# Mutating a minibinder against a Steinernema autophagy-related protein

The target was an autophagy-related protein from Steinernema.

Target sequence: MQRVSVFQWEHSLKERLADAEHILTESSGERVPVVVERVSQSNLQPIIRKNHAIPVHWNFMTFIMFVRKWLRLKPEESLVCIVNETIPSMTTTMGEIYKSHKQEDKFVYFHYCEENVFG

Starting binder sequence: QPTAAEIIRMLESLFDEFETADDGDRAAIFQQMLEVAKEYKSQGFSDEEFNEFFDAKMDKMIEIMEKRQ

This is the structural model for those sequences.
């Protein structure tokens, strides 16, 4: 079951496919198209630009570090990133996550929140 | 109860371990670093200097992970 996406509301399927295919082509497959959005109940800062090109060989831990820096989280602040209502293993690669969870628009969708919002 | 300096030394030690660990151990070490940072705030030490210190270690950890790719 998928969460509601602001990116999907703001952009048509055709636009989203074009953006994802551009990322894949420009990177020669070395980066995967990713959307990062805040869970609506979270008090974390929203990320304004939601679509990103993430290196395929990053593992989920590296992605979490990236999101923490992007949100300018203090070291003590918690972060959970969810894909398809699950939390991947820290050692799973972004390429593996993409293959397993990409949507019809060729994006994979992460939603982020604090730990206390997720549980 | 550890001092601020002792907690920072623990983080430095964890970062040193991170530099040479494999990916599985790195995930555990990163989680430990986050827990030590929570301890720092729970002791009342949280400030801008600490935030900058930890952010710099995050930058280096990201660089390390990118070089393995």
């Amino acid at each position: 079951m998928q969460r509601v996406s602001v990116f999907q509301w703001e952009h048509s399927l055709k636009e989203r496919l074009a953006d994802a295919e551009h990322i894949l082509t420009e990177s020669s497959g070395e980066r995967v198209p990713v959307v990062v959005e805040r869970v609506s109940q979270s008090n974390l800062q929203p990320i304004i630009r939601k679509n990103h090109a993430i290196p395929v060989h990053w593992n989920f831990m590296t992605f979490i570090m990236f999101v923490r820096k992007w949100l300018r989280l203090k070291p003590e602040e918690s972060l959970v990133c969810i894909v398809n209502e699950t939390i991947p293993s820290m050692t799973t690669t972004m390429g593996e996550i993409y293959k397993s969870h990409k949507q019809e628009d060729k994006f994979v969708y992460f939603h982020y929140c604090e730990e206390n919002v997720f549980g | 109860q550890p001092t601020a300096a002792e907690i920072i030394r623990m983080l430095e030690s964890l970062f040193d371990e991170f530099e040479t660990a494999d990916d599985g151990d790195r995930a555990a070490i990163f989680q430990q670093m986050l827990e030590v940072a929570k301890e720092y705030k729970s002791q009342g030490f949280s400030d801008e200097e600490f935030n900058e210190f930890f952010d710099a270690k995050m930058d280096k950890m990201i660089e390390i992970m990118e070089k393995r790719q």

All structures and binding outcomes described here were computed, not measured.

1. Judged against the starting design, which served as the first template, M58->E greatly diminished predicted binding. In the binder's helix 3, M58 had rested against target M65, R68 and K69. Glutamate kept only a salt bridge to target R68, and binder A27 and K38 lost their contacts too. The charge pair apparently could not replace methionine's nonpolar packing, and the mutation was dropped.

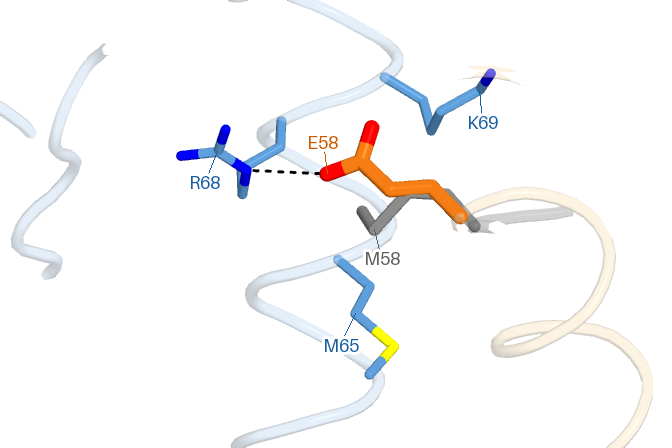
Binder M58->E near target M65, R68 and K69, with the old side chain gray, the new one orange and target residues blue. Dashes in these pictures mark polar contacts in a single prediction; the discussion ignores those that don't recur across predictions.

2. The candidate carrying L34->W, F50->V and M61->T probably bound far worse, according to the model. In the template, L34 in helix 2 had grazed target R68 and P75, while F50 and M61 in helix 3 had met target P75 and M65, respectively. The candidate could not be placed reliably on the target, so its contacts offered no explanation. It was discarded.

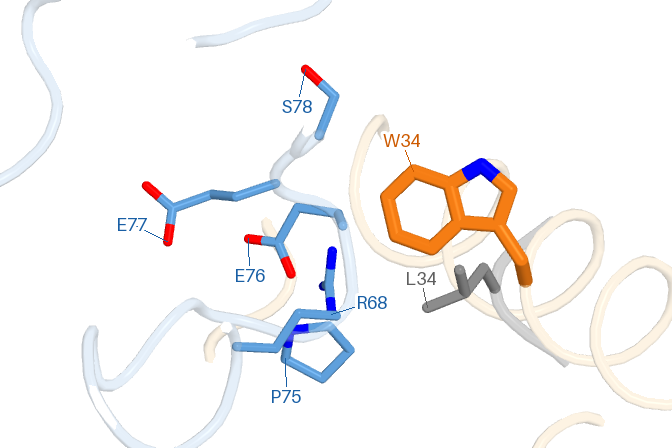
Binder L34->W, with the candidate overlaid on the template's pose, near target R68, P75, E76, E77 and S78.

3. Introduced into the template, I62->L, M65->A and Q69->N produced a predicted gain in binding. In binder helix 3, L62 kept target M65 but released K69, and A65 kept target T62 but released M61. At the binder's tail, N69 gave up glutamine's contacts with target H57 and W58, although binder R68 now reached H57. These changes, mostly losses, did not explain the gain. All three mutations entered the template.

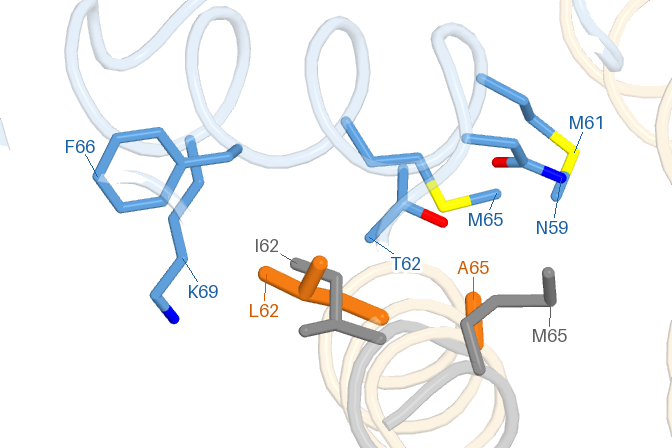
Binder I62->L and M65->A beside target N59, M61, T62, M65, F66 and K69.

4. The takeaway for M61->Y with E66->K, both in helix 3, was that predicted binding deteriorated sharply. Tyrosine kept methionine's contact with target M65, reached target M61 and hydrogen-bonded to target T62, which binder A65 no longer touched. Lysine only brushed target W58, where glutamate had packed. Crowding by the ring or the looser contact with W58 may have outweighed the hydrogen bond. The template stood.

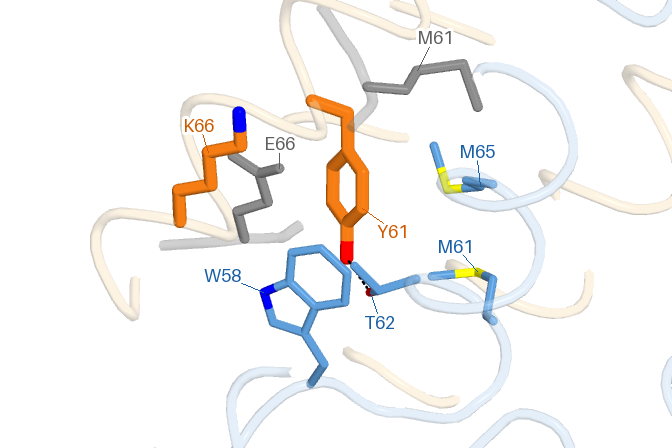
Binder M61->Y and E66->K with target W58, M61, T62 and M65.

5. The model suggested that D23->N, F30->Y and K41->R, all in helix 2, left affinity far lower than before. Binder position 23 stayed peripheral, and R41 preserved the salt bridge to target E76. Binder F30 had touched target M61, I64, M65 and M90, whereas tyrosine lost I64 and M90, and helix 3 also shed contacts. A hydroxyl may have suited this nonpolar patch poorly, though it was not tested alone. Nothing was kept.

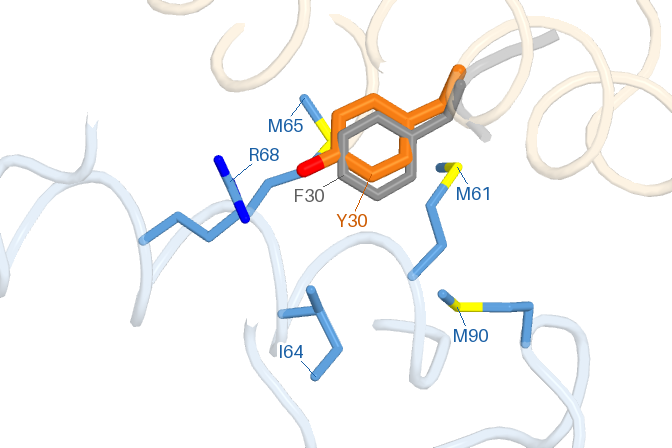
Binder F30->Y among target M61, I64, M65, R68 and M90.

6. The candidate with K41->R and F54->G showed much poorer predicted binding. Binder R41 still lay against target E76, but a backbone hydrogen bond replaced lysine's salt bridge. In helix 3, glycine scarcely reached target P75, which the F54 ring had covered, and binder N51 shifted from target P75 to K74. Glycine removes packing surface and tends to destabilize helices, so either effect could have contributed. The template was unchanged.

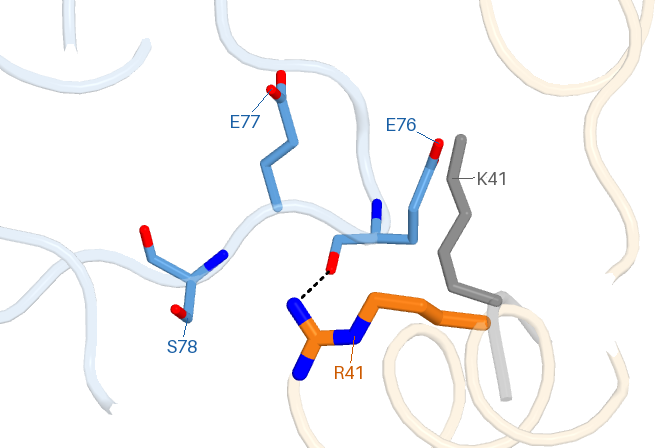
Binder K41->R, with the old binder overlaid on the new pose, near target E76, E77 and S78.

7. Compared with the template, E66->M conferred improved binding in the model. Both side chains lay against target W58 from the end of helix 3, and the only other change was that binder F18 left target M65. Methionine's flexible, uncharged side chain plausibly matched the tryptophan ring better than a carboxylate, which is costly to shield from water. This candidate became the template.

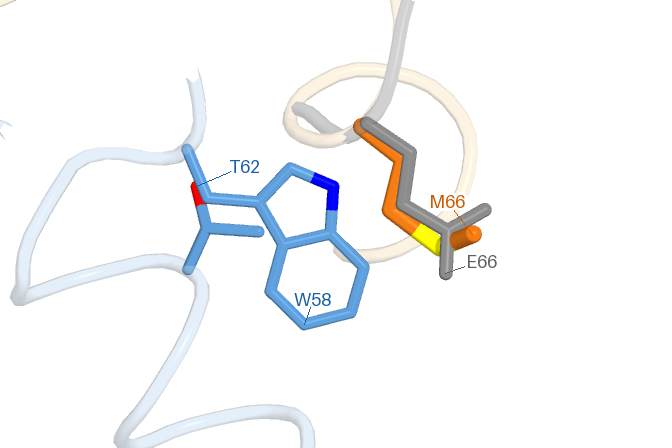
Binder E66->M next to target W58 and T62.

8. The F54->Y and R68->D candidate probably bound worse, by the computed comparison. Tyrosine met target P75 as phenylalanine had. In the binder's tail, R68 had leaned on target H57 and formed a salt bridge with target E30, while aspartate made no lasting contact. Reversing that charge was a plausible cause, but the added hydroxyl at position 54 could not be excluded. Neither mutation was retained.

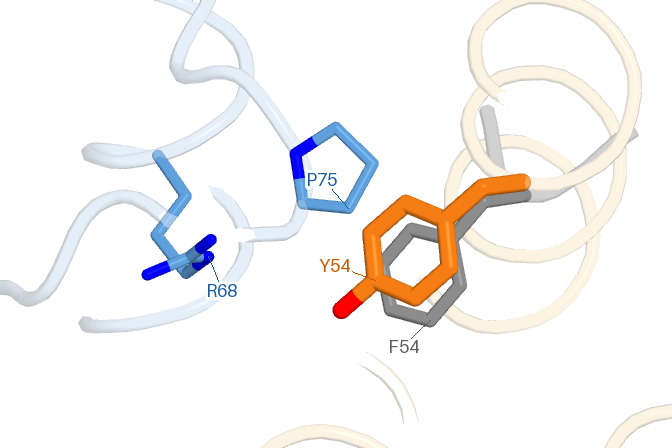
Binder F54->Y beside target R68 and P75.

9. Placed in the template, K38->L and F50->H produced a large loss in predicted binding. From helix 2, K38 had lain along target E76 and paired with target E115, whereas leucine hardly reached E76 and had no charge to offer. Histidine lost the hold that binder F50 had on target P75. Either the missing salt bridge or the missing nonpolar contact could have mattered, and the candidate was set aside.

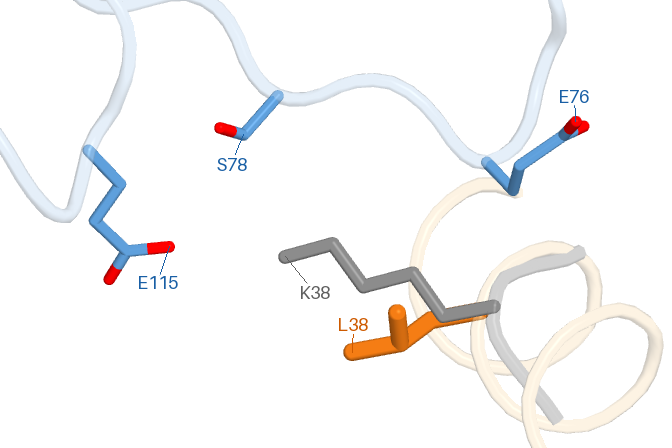
Binder K38->L near target E76, S78 and E115.

10. For A27->V with D55->N, the upshot was that modelled binding improved. In helix 2, valine kept alanine's contact with target M90 and added target M61. Position 55 in helix 3 stayed marginal, near target L73. Elsewhere, binder F30 gained target R68, and binder D59 traded its salt bridge with target K69 for packing. Fuller coverage of the methionines may have helped, though neither mutation was isolated. Both joined the template.

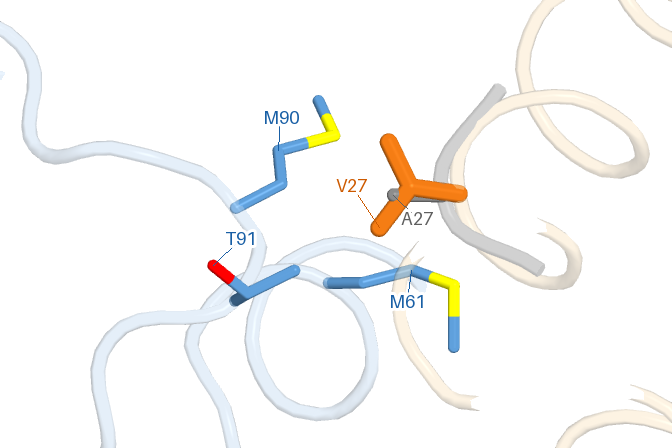
Binder A27->V with target M61, M90 and T91.

11. The model indicated that N51->D left affinity about where it was. Aspartate, similar in shape to asparagine, preserved this helix 3 position's contact with target P75. It also brought a negative charge close to target E76, apparently at little net cost. The template kept N51.

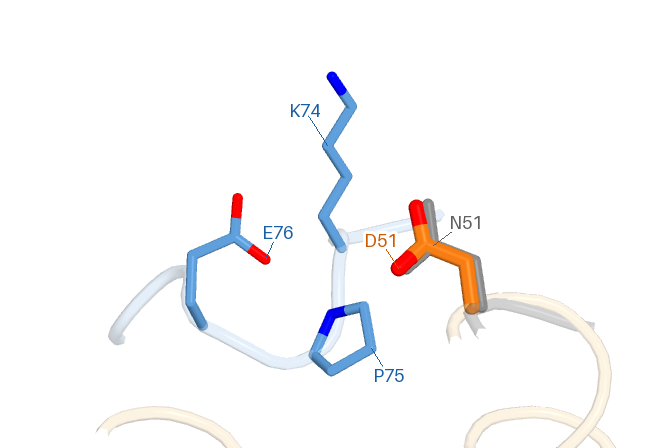
Binder N51->D beside target K74, P75 and E76.

12. The candidate combining D23->T, N51->E and N55->F showed poorer computed binding. Formerly marginal binder positions became engaged, T23 with target T91 and F55 with target R72, L73 and K74. However, position 51 moved from target P75 to K74, with its new charge near E76, and binder F30 and Q31 lost target R68 and M90, respectively. New contacts at the rim seemingly did not repay those losses, and the template stood.

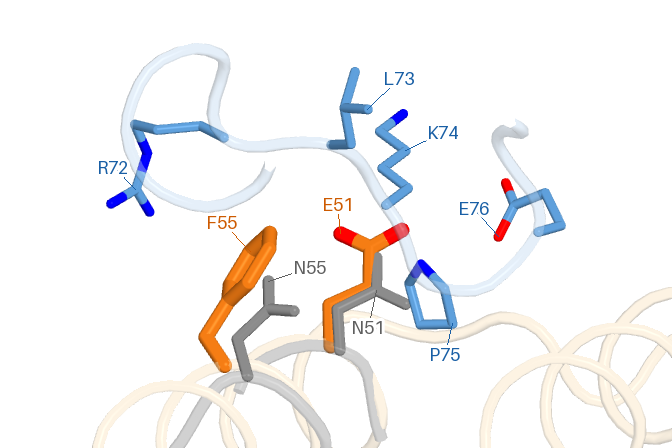
Binder N51->E and N55->F along target R72, L73, K74, P75 and E76.

13. Relative to the template, R26->V, M66->Y and K67->T conferred greatly diminished predicted binding. Position 26 in helix 2 still touched target M61, position 66 still met target W58, and position 67 in the tail still had no stable partner. Elsewhere, binder F30, Q31 and L62 lost target R68, M90 and K69, respectively. The contacts did not reveal which mutation was responsible, and none was kept.

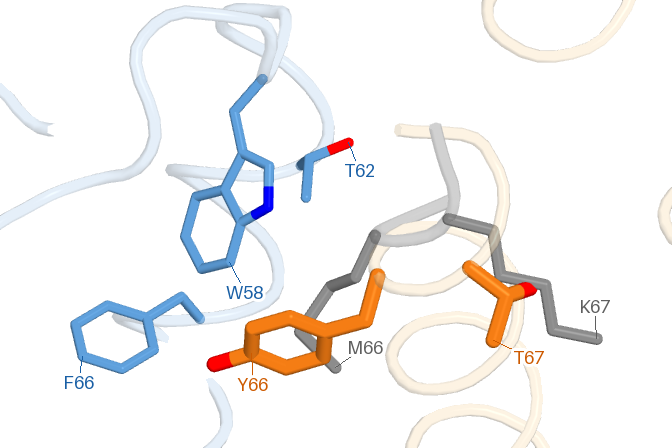
Binder M66->Y and K67->T near target W58, T62 and F66.

14. The F54->L candidate was predicted to be a weaker binder, most likely. Leucine still touched target P75, but binder F50 and N51 both lost that proline, while binder N55 moved onto it. Aromatic rings often stack well on proline, and this single mutation suggested that the ring also helped seat its neighbors. The template retained F54.

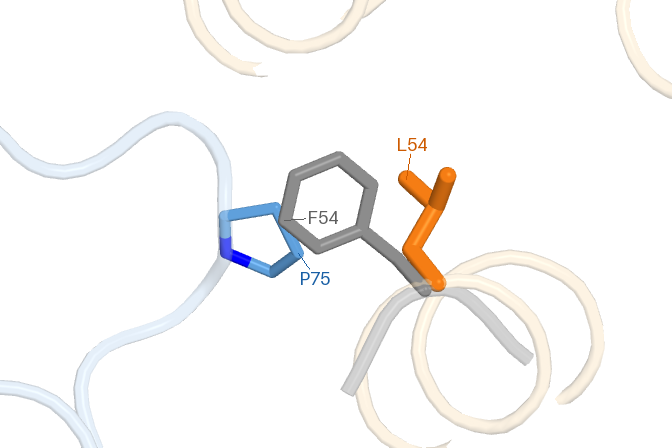
Binder F54->L against target P75.

15. Added to the template, N55->I and M66->T produced a loss in modelled binding. Isoleucine, like asparagine, only skimmed target L73. Threonine still met target W58, but binder F30 lost target R68 and binder M61 lost target M65. Threonine may have covered the tryptophan less well than methionine, and both new residues branch close to the backbone, which helices tend to disfavor. Both were dropped.

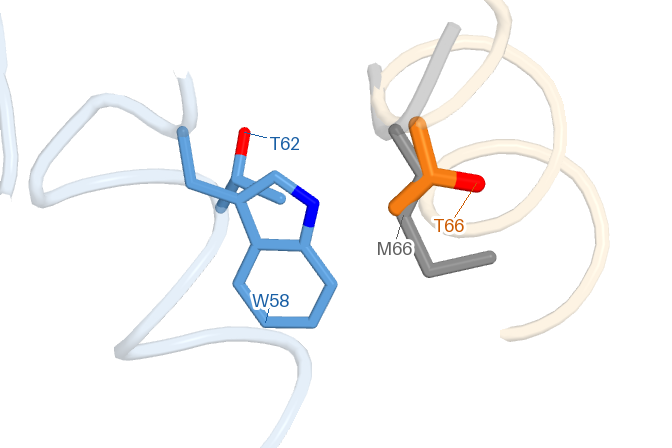
Binder M66->T beside target W58 and T62.

16. The verdict on F30->V, K38->R and N51->M was that predicted binding deteriorated steeply. Valine kept target M61 and M65 but lost phenylalanine's reach to target I64, R68 and M90. Arginine stayed against target E76 without lysine's salt bridge to target E115, and methionine preserved the contact with target P75. An underfilled nonpolar patch and a lost charge pair were both plausible causes. The template remained as it was.

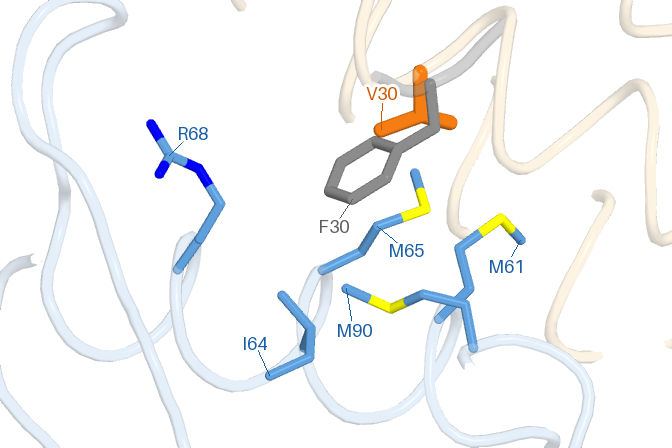
Binder F30->V among target M61, I64, M65, R68 and M90.

17. The model suggested that M58->H and R68->K left affinity lower than before. Histidine still touched target M65, but lysine lost arginine's contact with target H57, and binder F30 slipped from target I64 and R68. A more polar ring beside the target methionine or a looser tail may have been responsible, despite a restored salt bridge from binder D59 to target K69. Neither mutation was adopted.

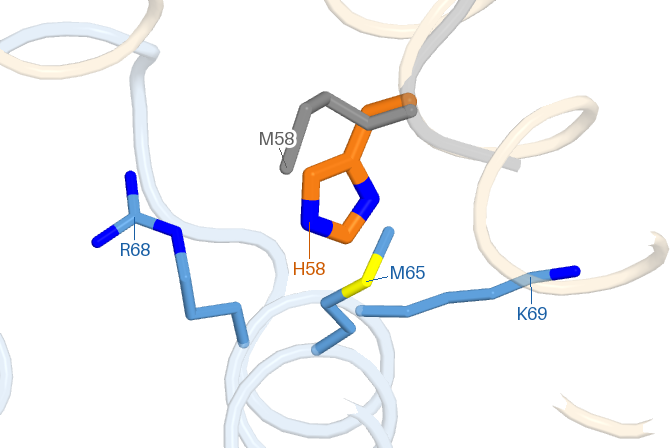
Binder M58->H near target M65, R68 and K69.

The best design overall was candidate 10, which carried A27->V, D55->N, I62->L, M65->A, E66->M and Q69->N. Its interface was modelled with confidence, and it was predicted to bind far better than the starting design.

Final binder sequence: QPTAAEIIRMLESLFDEFETADDGDRVAIFQQMLEVAKEYKSQGFSDEEFNEFFNAKMDKMLEIAMKRN

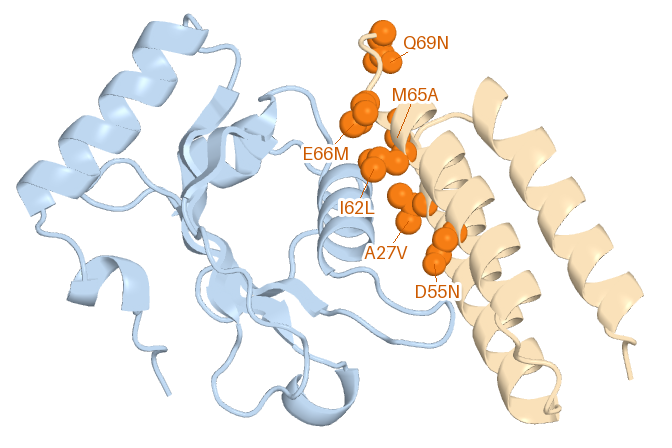
The final complex, with the target pale blue, the binder pale orange and side chains that differ from the start as orange spheres.

The predictions favored a binder that covered the target's nonpolar patch of M61, I64, M65 and M90 with matching side chains. Binder F30 spanned that patch, supported by V27 in helix 2 and by M58, M61 and L62 in helix 3. Around target P75, the favored design kept aromatic F50 and F54, with binder K38 and K41 supplying positive charges for target E115 and E76. Near the binder's end, methionine at position 66 suited target W58 better than glutamate, and binder R68 rested on target H57.

Single mutations argued against glutamate at binder position 58 and leucine at 54, while aspartate at 51 was tolerated. Combined mutations argued, less decisively, against shrinking F30 or adding a hydroxyl to it, and against replacing binder K38, F50, M61 or R68. Overall, the predictions favored well-fitted nonpolar packing over extra hydrogen bonds, salt bridges or rim contacts gained at its expense.